Side-chain changes in a nanobody against a Uvs104 domain protein

An exposed strand poses an awkward chemical problem: a binder has to meet its backbone hydrogen-bonding groups while also accommodating the side chains around them. At this site on a Uvs104 domain protein from Pseudomonadota, those side chains were a mix of aliphatic groups, prolines and charges.

Target sequence: MPLEYLRAIERDALPILECVPENVDKLRVLNAAGMVEVQLAPVDAPVQTARVLCVTGLGCATLRAPSVPRSSPRPSLRIPEPIDSD

Starting nanobody: QLQLQESGPGLVKPSETLSLTCTVSGGSISSSYLPWGWIRQPPGKGLEWIGHIFSNGTTEYNPSLENRVTISVDTSKNQFSLKLSSVTAADTAVYYCARNNRVLLSSHGADADYRGQGTLVTVSS

Backbone model:
């Protein structure tokens, strides 16, 4: 789980452009888990970067768990809509 | 090991084009996944990301400058370059070439793992 990376980008002034391939791979995992909103390059593109738009409510709640994943308030109450991808 | 060295004129006349070259040694531009970029610091101000280029020629530019900026790469010479057109006194700054690992898009800051020592470019008649 790339939770250490998620913790780092939560502190950053988003949005960011991530250029390091290892970190883009972590963002793919986090995006699939619903913890971040990202814009990814197509998988066959020669340049693999990602624009990280925000950390979702699920992402934030996961980071507050003390080393064991902590349930956020039931997801139906707090599933963040993307604030707006625009 | 990896070293970046800026070169180019230190004095440019208003309305002309500022042109700088960065020579990379100790490593190869074509082998890097990270983009090669230009950052500047006007006197008394913070660092400002100008833009960067990937080894395949893909570019990204600071929106405030994009109408005046061209960054290019020559992998056979292991160099990349900056052209900034229609300069004014506001473009006077220390210019650095760098390899960027991420860009803060809201503040136009950039993180770089390697950076040149910088070259002062003065815009003056």
């Amino acid at each position: 789980m790339p939770l250490e990376y998620l913790r780092a980008i939560e502190r950053d002034a988003l949005p960011i452009l991530e250029c390091v391939p290892e970190n883009v791979d972590k963002l793919r995992v986090l995006n699939a888990a619903g913890m971040v909103e990202v814009q990814l390059a197509p998988v066959d593109a020669p340049v693999q970067t990602a624009r990280v738009l925000c950390v979702t409510g699920l992402g934030c709640a996961t980071l507050r768990a003390p080393s064991v994943p902590r349930s956020s308030p039931r997801p139906s109450l707090r599933i963040p809509e993307p604030i707006d991808s625009d | 090991q990896l070293q970046l060295q800026e070169s180019g004129p230190g004095l440019v006349k208003p309305s002309e084009t500022l042109s700088l070259t960065c020579t990379v040694s100790g490593g190869s531009i074509s082998s890097s996944y990270l983009p090669w970029g230009w950052i500047r610091q006007p006197p008394g101000k913070g660092l400002e990301w100008i833009g960067h280029i990937f080894s395949n020629g893909t570019t990204e530019y600071n929106p405030s400058l994009e109408n005046r900026v061209t960054i290019s790469v020559d992998t056979s010479k292991n160099q990349f370059s900056l052209k900034l057109s229609s300069v004014t006194a506001a473009d006077t700054a220390v210019y650095y070439c760098a390899r960027n690992n991420r860009v803060l898009l809201s503040s136009h800051g950039a993180d770089a793992d390697y950076r040149g020592q910088g070259t002062l470019v003065t815009v003056s008649s």

All structures and outcomes were computed rather than measured, with each shift in binding standing for how a structure predictor rated that variant's interface. Numbering runs sequentially along each chain and follows no antibody scheme.

At the start, the nanobody's CDR3 lay along the target strand and the loop before it. Binder N101, V103 and L105 made backbone hydrogen bonds to target C19, L17 and P15 respectively, and binder R102 formed a salt bridge with target D12. From CDR1, Y33, L34 and P35 covered target C19 through P21. From CDR2, F54 rested on target V47 and T49, and E60 paired with target R51. Each variant was built on the best design so far, the incumbent.

The first change was V103Y, and computed binding went down. The valine had leaned against target L17 while pairing with its backbone, whereas the tyrosine version could not be placed reliably. A small beta-branched residue suits an extended strand, and the ring was probably too bulky here. The starting design remained the incumbent.

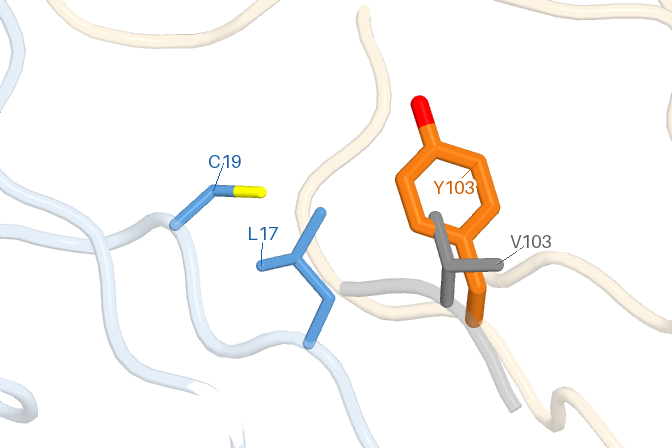
V103Y laid onto the earlier pose, with the old side chain in gray, the new one in orange and target L17 and C19 in blue. The close-ups each come from a single predicted structure, whose polar contacts are dashed; the text counts only contacts that most of the models share.

With N101T, computed binding rose sharply. Threonine kept both the backbone hydrogen bond to target C19 and the contact with target V20, so the contacts alone did not explain the gain. Its preference for strand geometry may have steadied the pairing, and its methyl group may have suited the nonpolar neighbor better than an amide did. This variant became the incumbent.

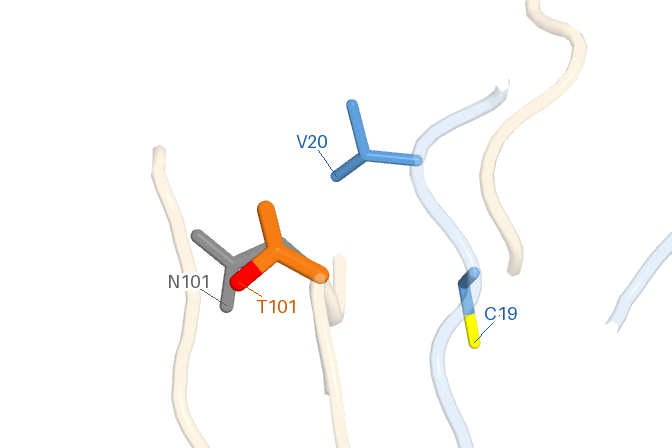
N101T beside target C19 and V20.

R102I, one position along, sent computed binding far down. Arginine had reached target D12 with a positive charge that isoleucine could not supply, and no dependable complex was predicted. Losing that charge or reach was a likely cause, and the change was dropped.

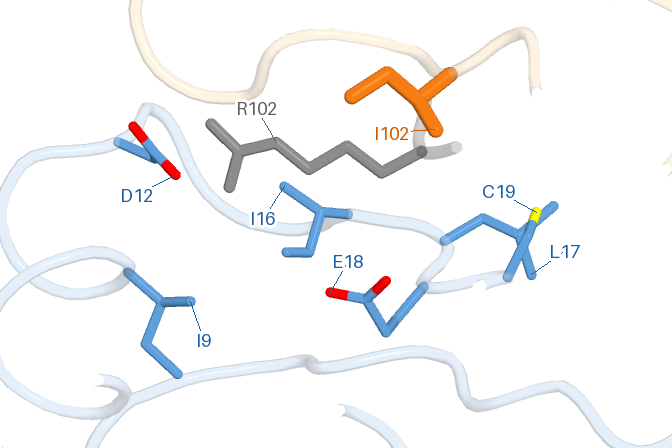
R102I laid onto the earlier pose, near target I9, D12 and I16 through C19.

T101F and L105N were tried together, and computed binding fell steeply. Binder T101 had sat against target V20, while L105 had nestled among target P15, I16, L17 and R51. The variant had no trustworthy pose. Phenylalanine might have crowded the paired backbones, and asparagine offered a polar amide to a largely greasy patch, but their effects could not be separated. Neither was kept.

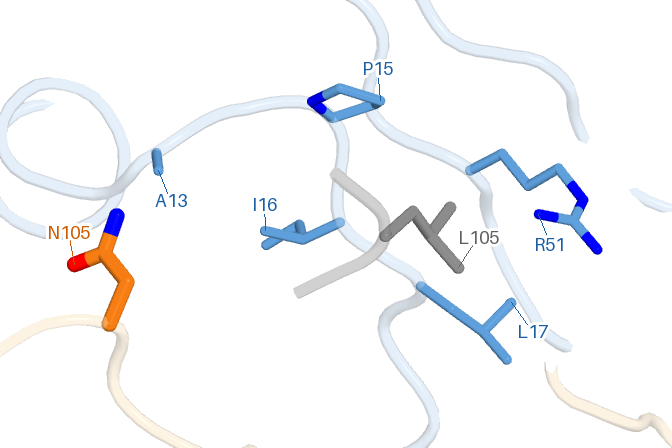
L105N laid onto the earlier pose, among target A13, P15, I16, L17 and R51.

Shortening a CDR3 side chain with L104V lowered computed binding. Leucine had only grazed target A13, P15 and I16, and valine settled against A13 alone. That closer contact evidently was not enough, perhaps because the shorter side chain covered less of the patch. Leucine stayed.

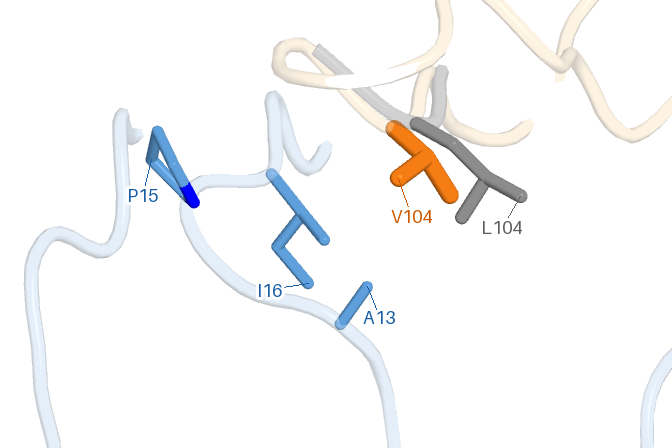
L104V near target A13, P15 and I16, with the old binder laid onto the new pose.

For L105M, computed binding dropped. Methionine preserved the backbone hydrogen bond to target P15 and still lay against P15 and I16, but it lost leucine's contacts with target L17 and R51. Leucine's forked end seemed to fill this spot better than a flexible, unbranched chain of similar greasiness, and it was retained.

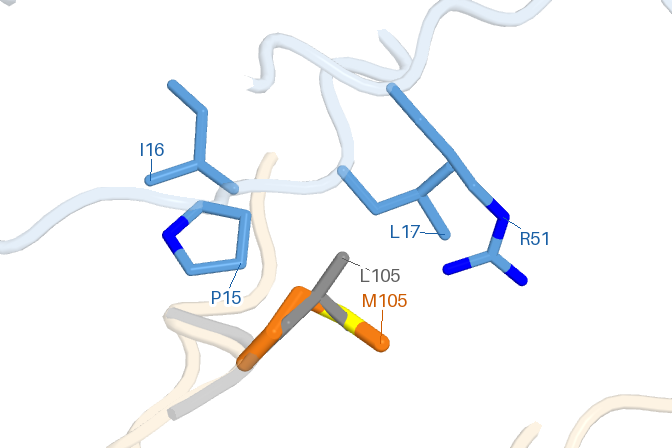
L105M with target P15, I16, L17 and R51.

R102Y brought a large fall in computed binding. The arginine that paired with target D12 was gone, and the prediction settled on no convincing arrangement. Tyrosine can donate a hydrogen bond, yet like isoleucine it is neutral, which again suggested a need for arginine's charge or reach. The incumbent stood.

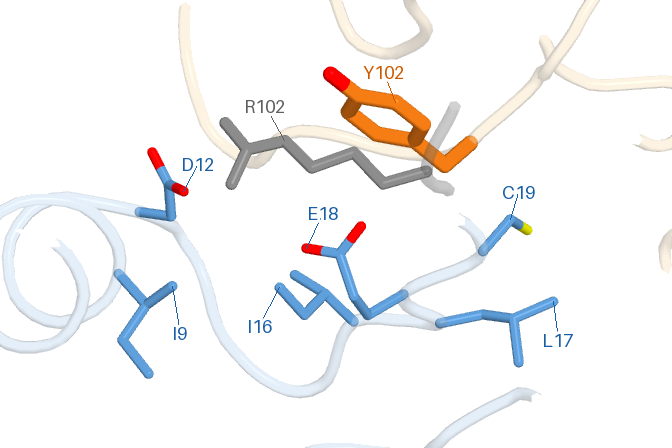
R102Y laid onto the earlier pose, near target I9, D12 and I16 through C19.

The next variant combined T58A in CDR2 with L104I in CDR3, and computed binding declined. Binder T58 had brushed target V47, while alanine made no consistent contact. Isoleucine skimmed target A13, P15 and I16 much as leucine had. These small differences did not show which change was responsible, and both were discarded.

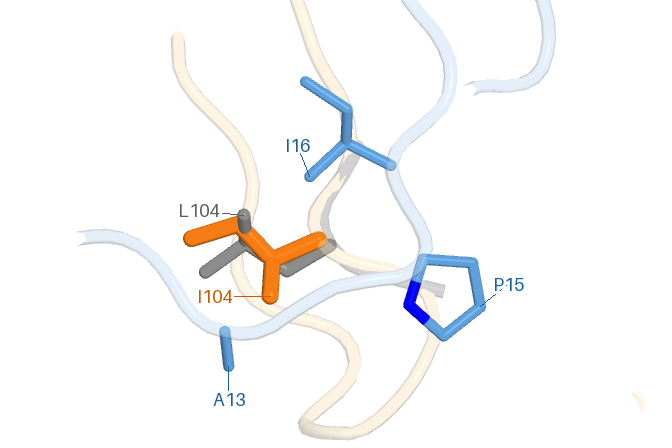
L104I beside target A13, P15 and I16.

Pairing T101F with R102K cut computed binding heavily. The old residues had engaged target C19, V20 and D12, and the new ones could not be located with any certainty. Lysine kept the positive charge, though with less reach and fewer ways to hydrogen bond. Both variants containing T101F had now fared badly, which cast suspicion on the ring, but neither isolated it. T101 and R102 remained.

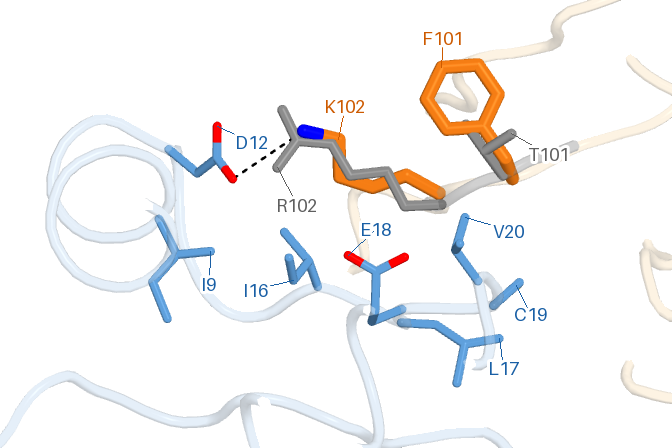
T101F and R102K with target I9, D12 and I16 through V20.

In CDR1, P35V drove computed binding down a long way. Proline had rested on target C19, and the valine variant gave no reliable docking geometry. Since both residues are small and nonpolar, the loss may have come from removing proline's ring shape or its restraint on the backbone. Proline was kept.

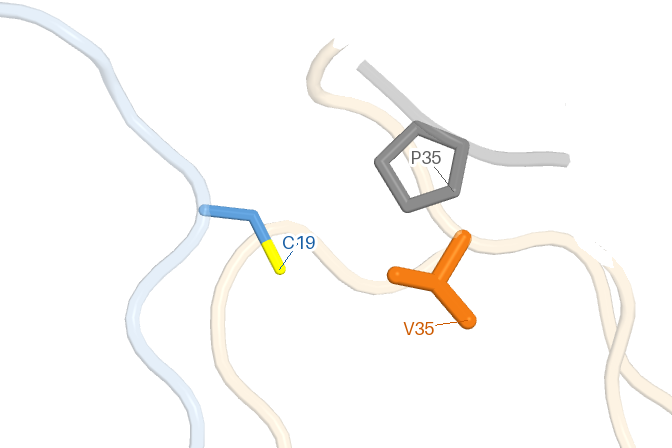
P35V next to target C19.

Y33K in CDR1 came together with N100I in CDR3, and computed binding went up. Lysine lay against target P21 as tyrosine had, presumably using its hydrocarbon stem. Isoleucine, like the asparagine before it, made only glancing contact with target C19. The contacts left the improvement unexplained, and neither change could be credited alone. Both entered the new incumbent.

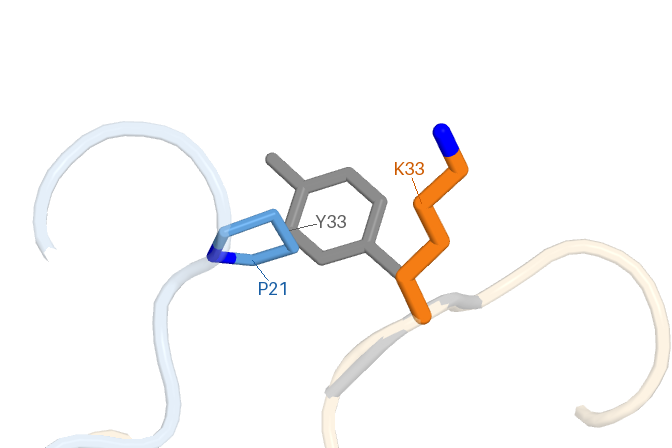
Y33K at target P21, with the old binder laid onto the new pose.

L104Y raised computed binding. Where leucine had made only light contact, tyrosine pressed against target A13 and I16. Its binder neighbor R102 also switched partners, giving up target D12 for a salt bridge with target E18 and a hydrogen bond to target Y5. The broad ring probably covered the nonpolar patch better, and the rearranged arginine may have contributed too. Y104 was carried forward.

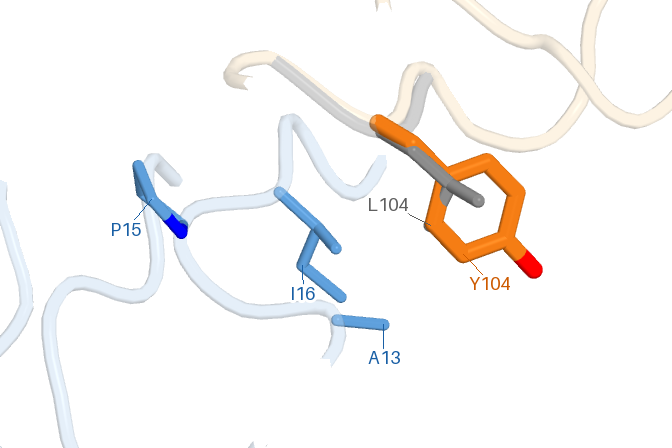
L104Y with target A13, P15 and I16.

Under Y104I, computed binding went down. Isoleucine merely brushed target A13, P15 and I16, and binder R102 left target Y5 and E18 to return to D12. This reversal supported a link between the ring and the arginine's placement. Tyrosine stayed in the incumbent.

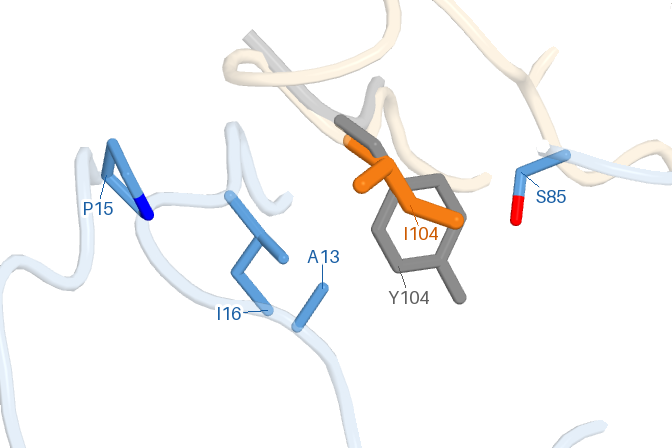
Y104I with target A13, P15, I16 and S85, the old binder laid onto the new pose.

V103W and Y104W together made computed binding plunge. Valine had contacted target L17 and tyrosine had covered target A13 and I16, but the adjacent tryptophans yielded no credible pose. Crowding at binder position 103 would fit the earlier V103Y result, although tryptophan at 104 was never tested alone. Both changes were set aside.

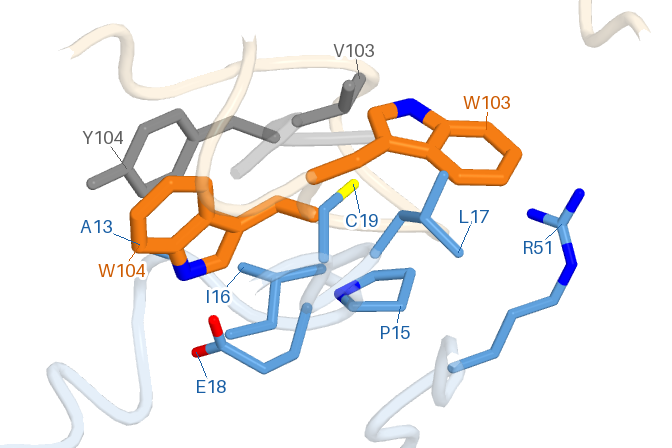
V103W and Y104W laid onto the earlier pose, near target A13, P15 through C19 and R51.

Combining E60Y in CDR2 with S106H in CDR3 left computed binding about level. In this incumbent, E60 was only loosely touching target L17 and R51. Tyrosine made firmer contact with L17, but binder V103 lost its own packing against that residue, so the effects may have cancelled. Histidine, like serine, stayed at the fringe of target L14 and P15. The incumbent was unchanged.

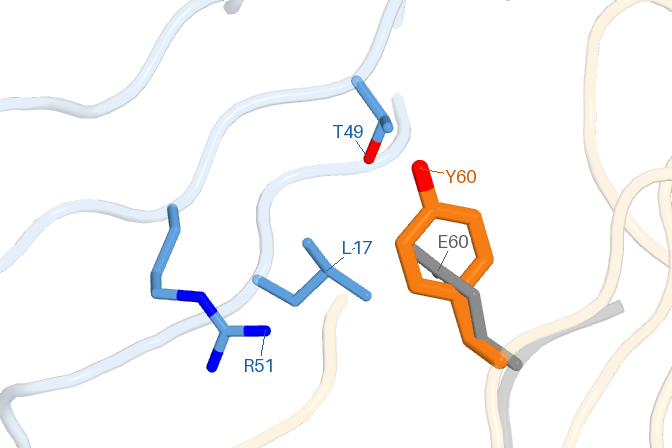
E60Y near target L17, T49 and R51.

Y104V reduced computed binding. Valine held on to target A13 but not I16, and binder R102 again traded target Y5 and E18 for D12. Leucine, isoleucine and valine had thus all gone with the same arginine pairing, suggesting that hydrophobicity alone could not replace tyrosine's size and shape. The change was not adopted.

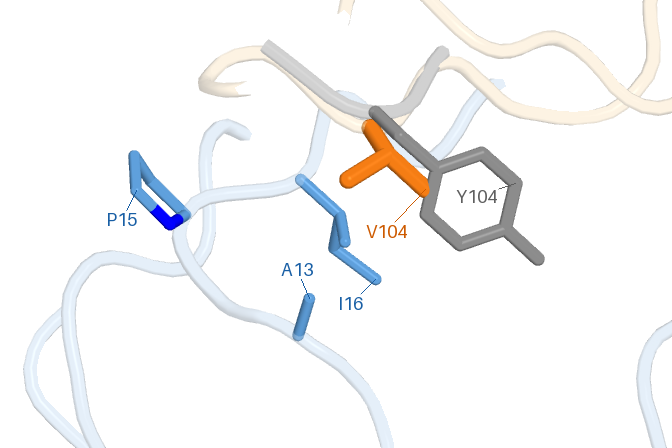
Y104V near target A13, P15 and I16, with the old binder laid onto the new pose.

The best design overall carried Y33K, N100I, N101T and L104Y. Its computed binding was far above that of the start, and its interface was predicted with confidence.

Final sequence: QLQLQESGPGLVKPSETLSLTCTVSGGSISSSKLPWGWIRQPPGKGLEWIGHIFSNGTTEYNPSLENRVTISVDTSKNQFSLKLSSVTAADTAVYYCARITRVYLSSHGADADYRGQGTLVTVSS

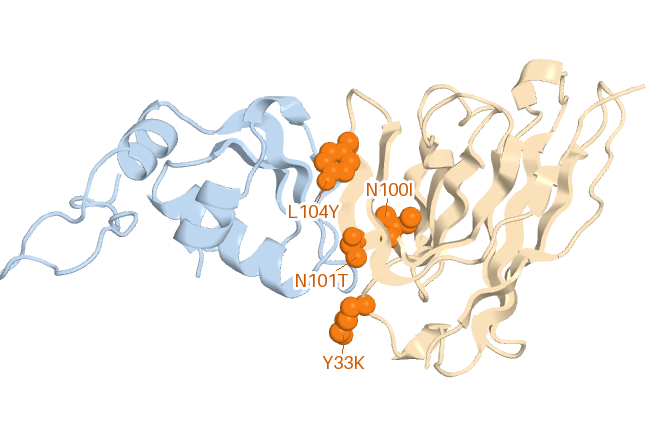
The whole final complex, with the target in pale blue, the binder in pale orange and the side chains that differ from the start as orange spheres.

Against this target, the predictions favored a CDR3 whose backbone paired with target P15, L17 and C19. Along it they preferred compact, beta-branched threonine at 101 and valine at 103, arginine at 102 within reach of an acidic partner, tyrosine at 104 over target A13 and I16, and leucine at 105 extending to target L17 and R51. Around that core, binder L34 and P35 covered target C19, and F54, which was never varied, covered target V47 and T49. Binder K33 and I100 were favored as a pair, while positions 60 and 106 tolerated a joint change without benefit. The predictions argued against neutral replacements for R102, aromatic bulk at 103 and possibly 101, aliphatic residues in place of Y104, and giving up either P35 or L105.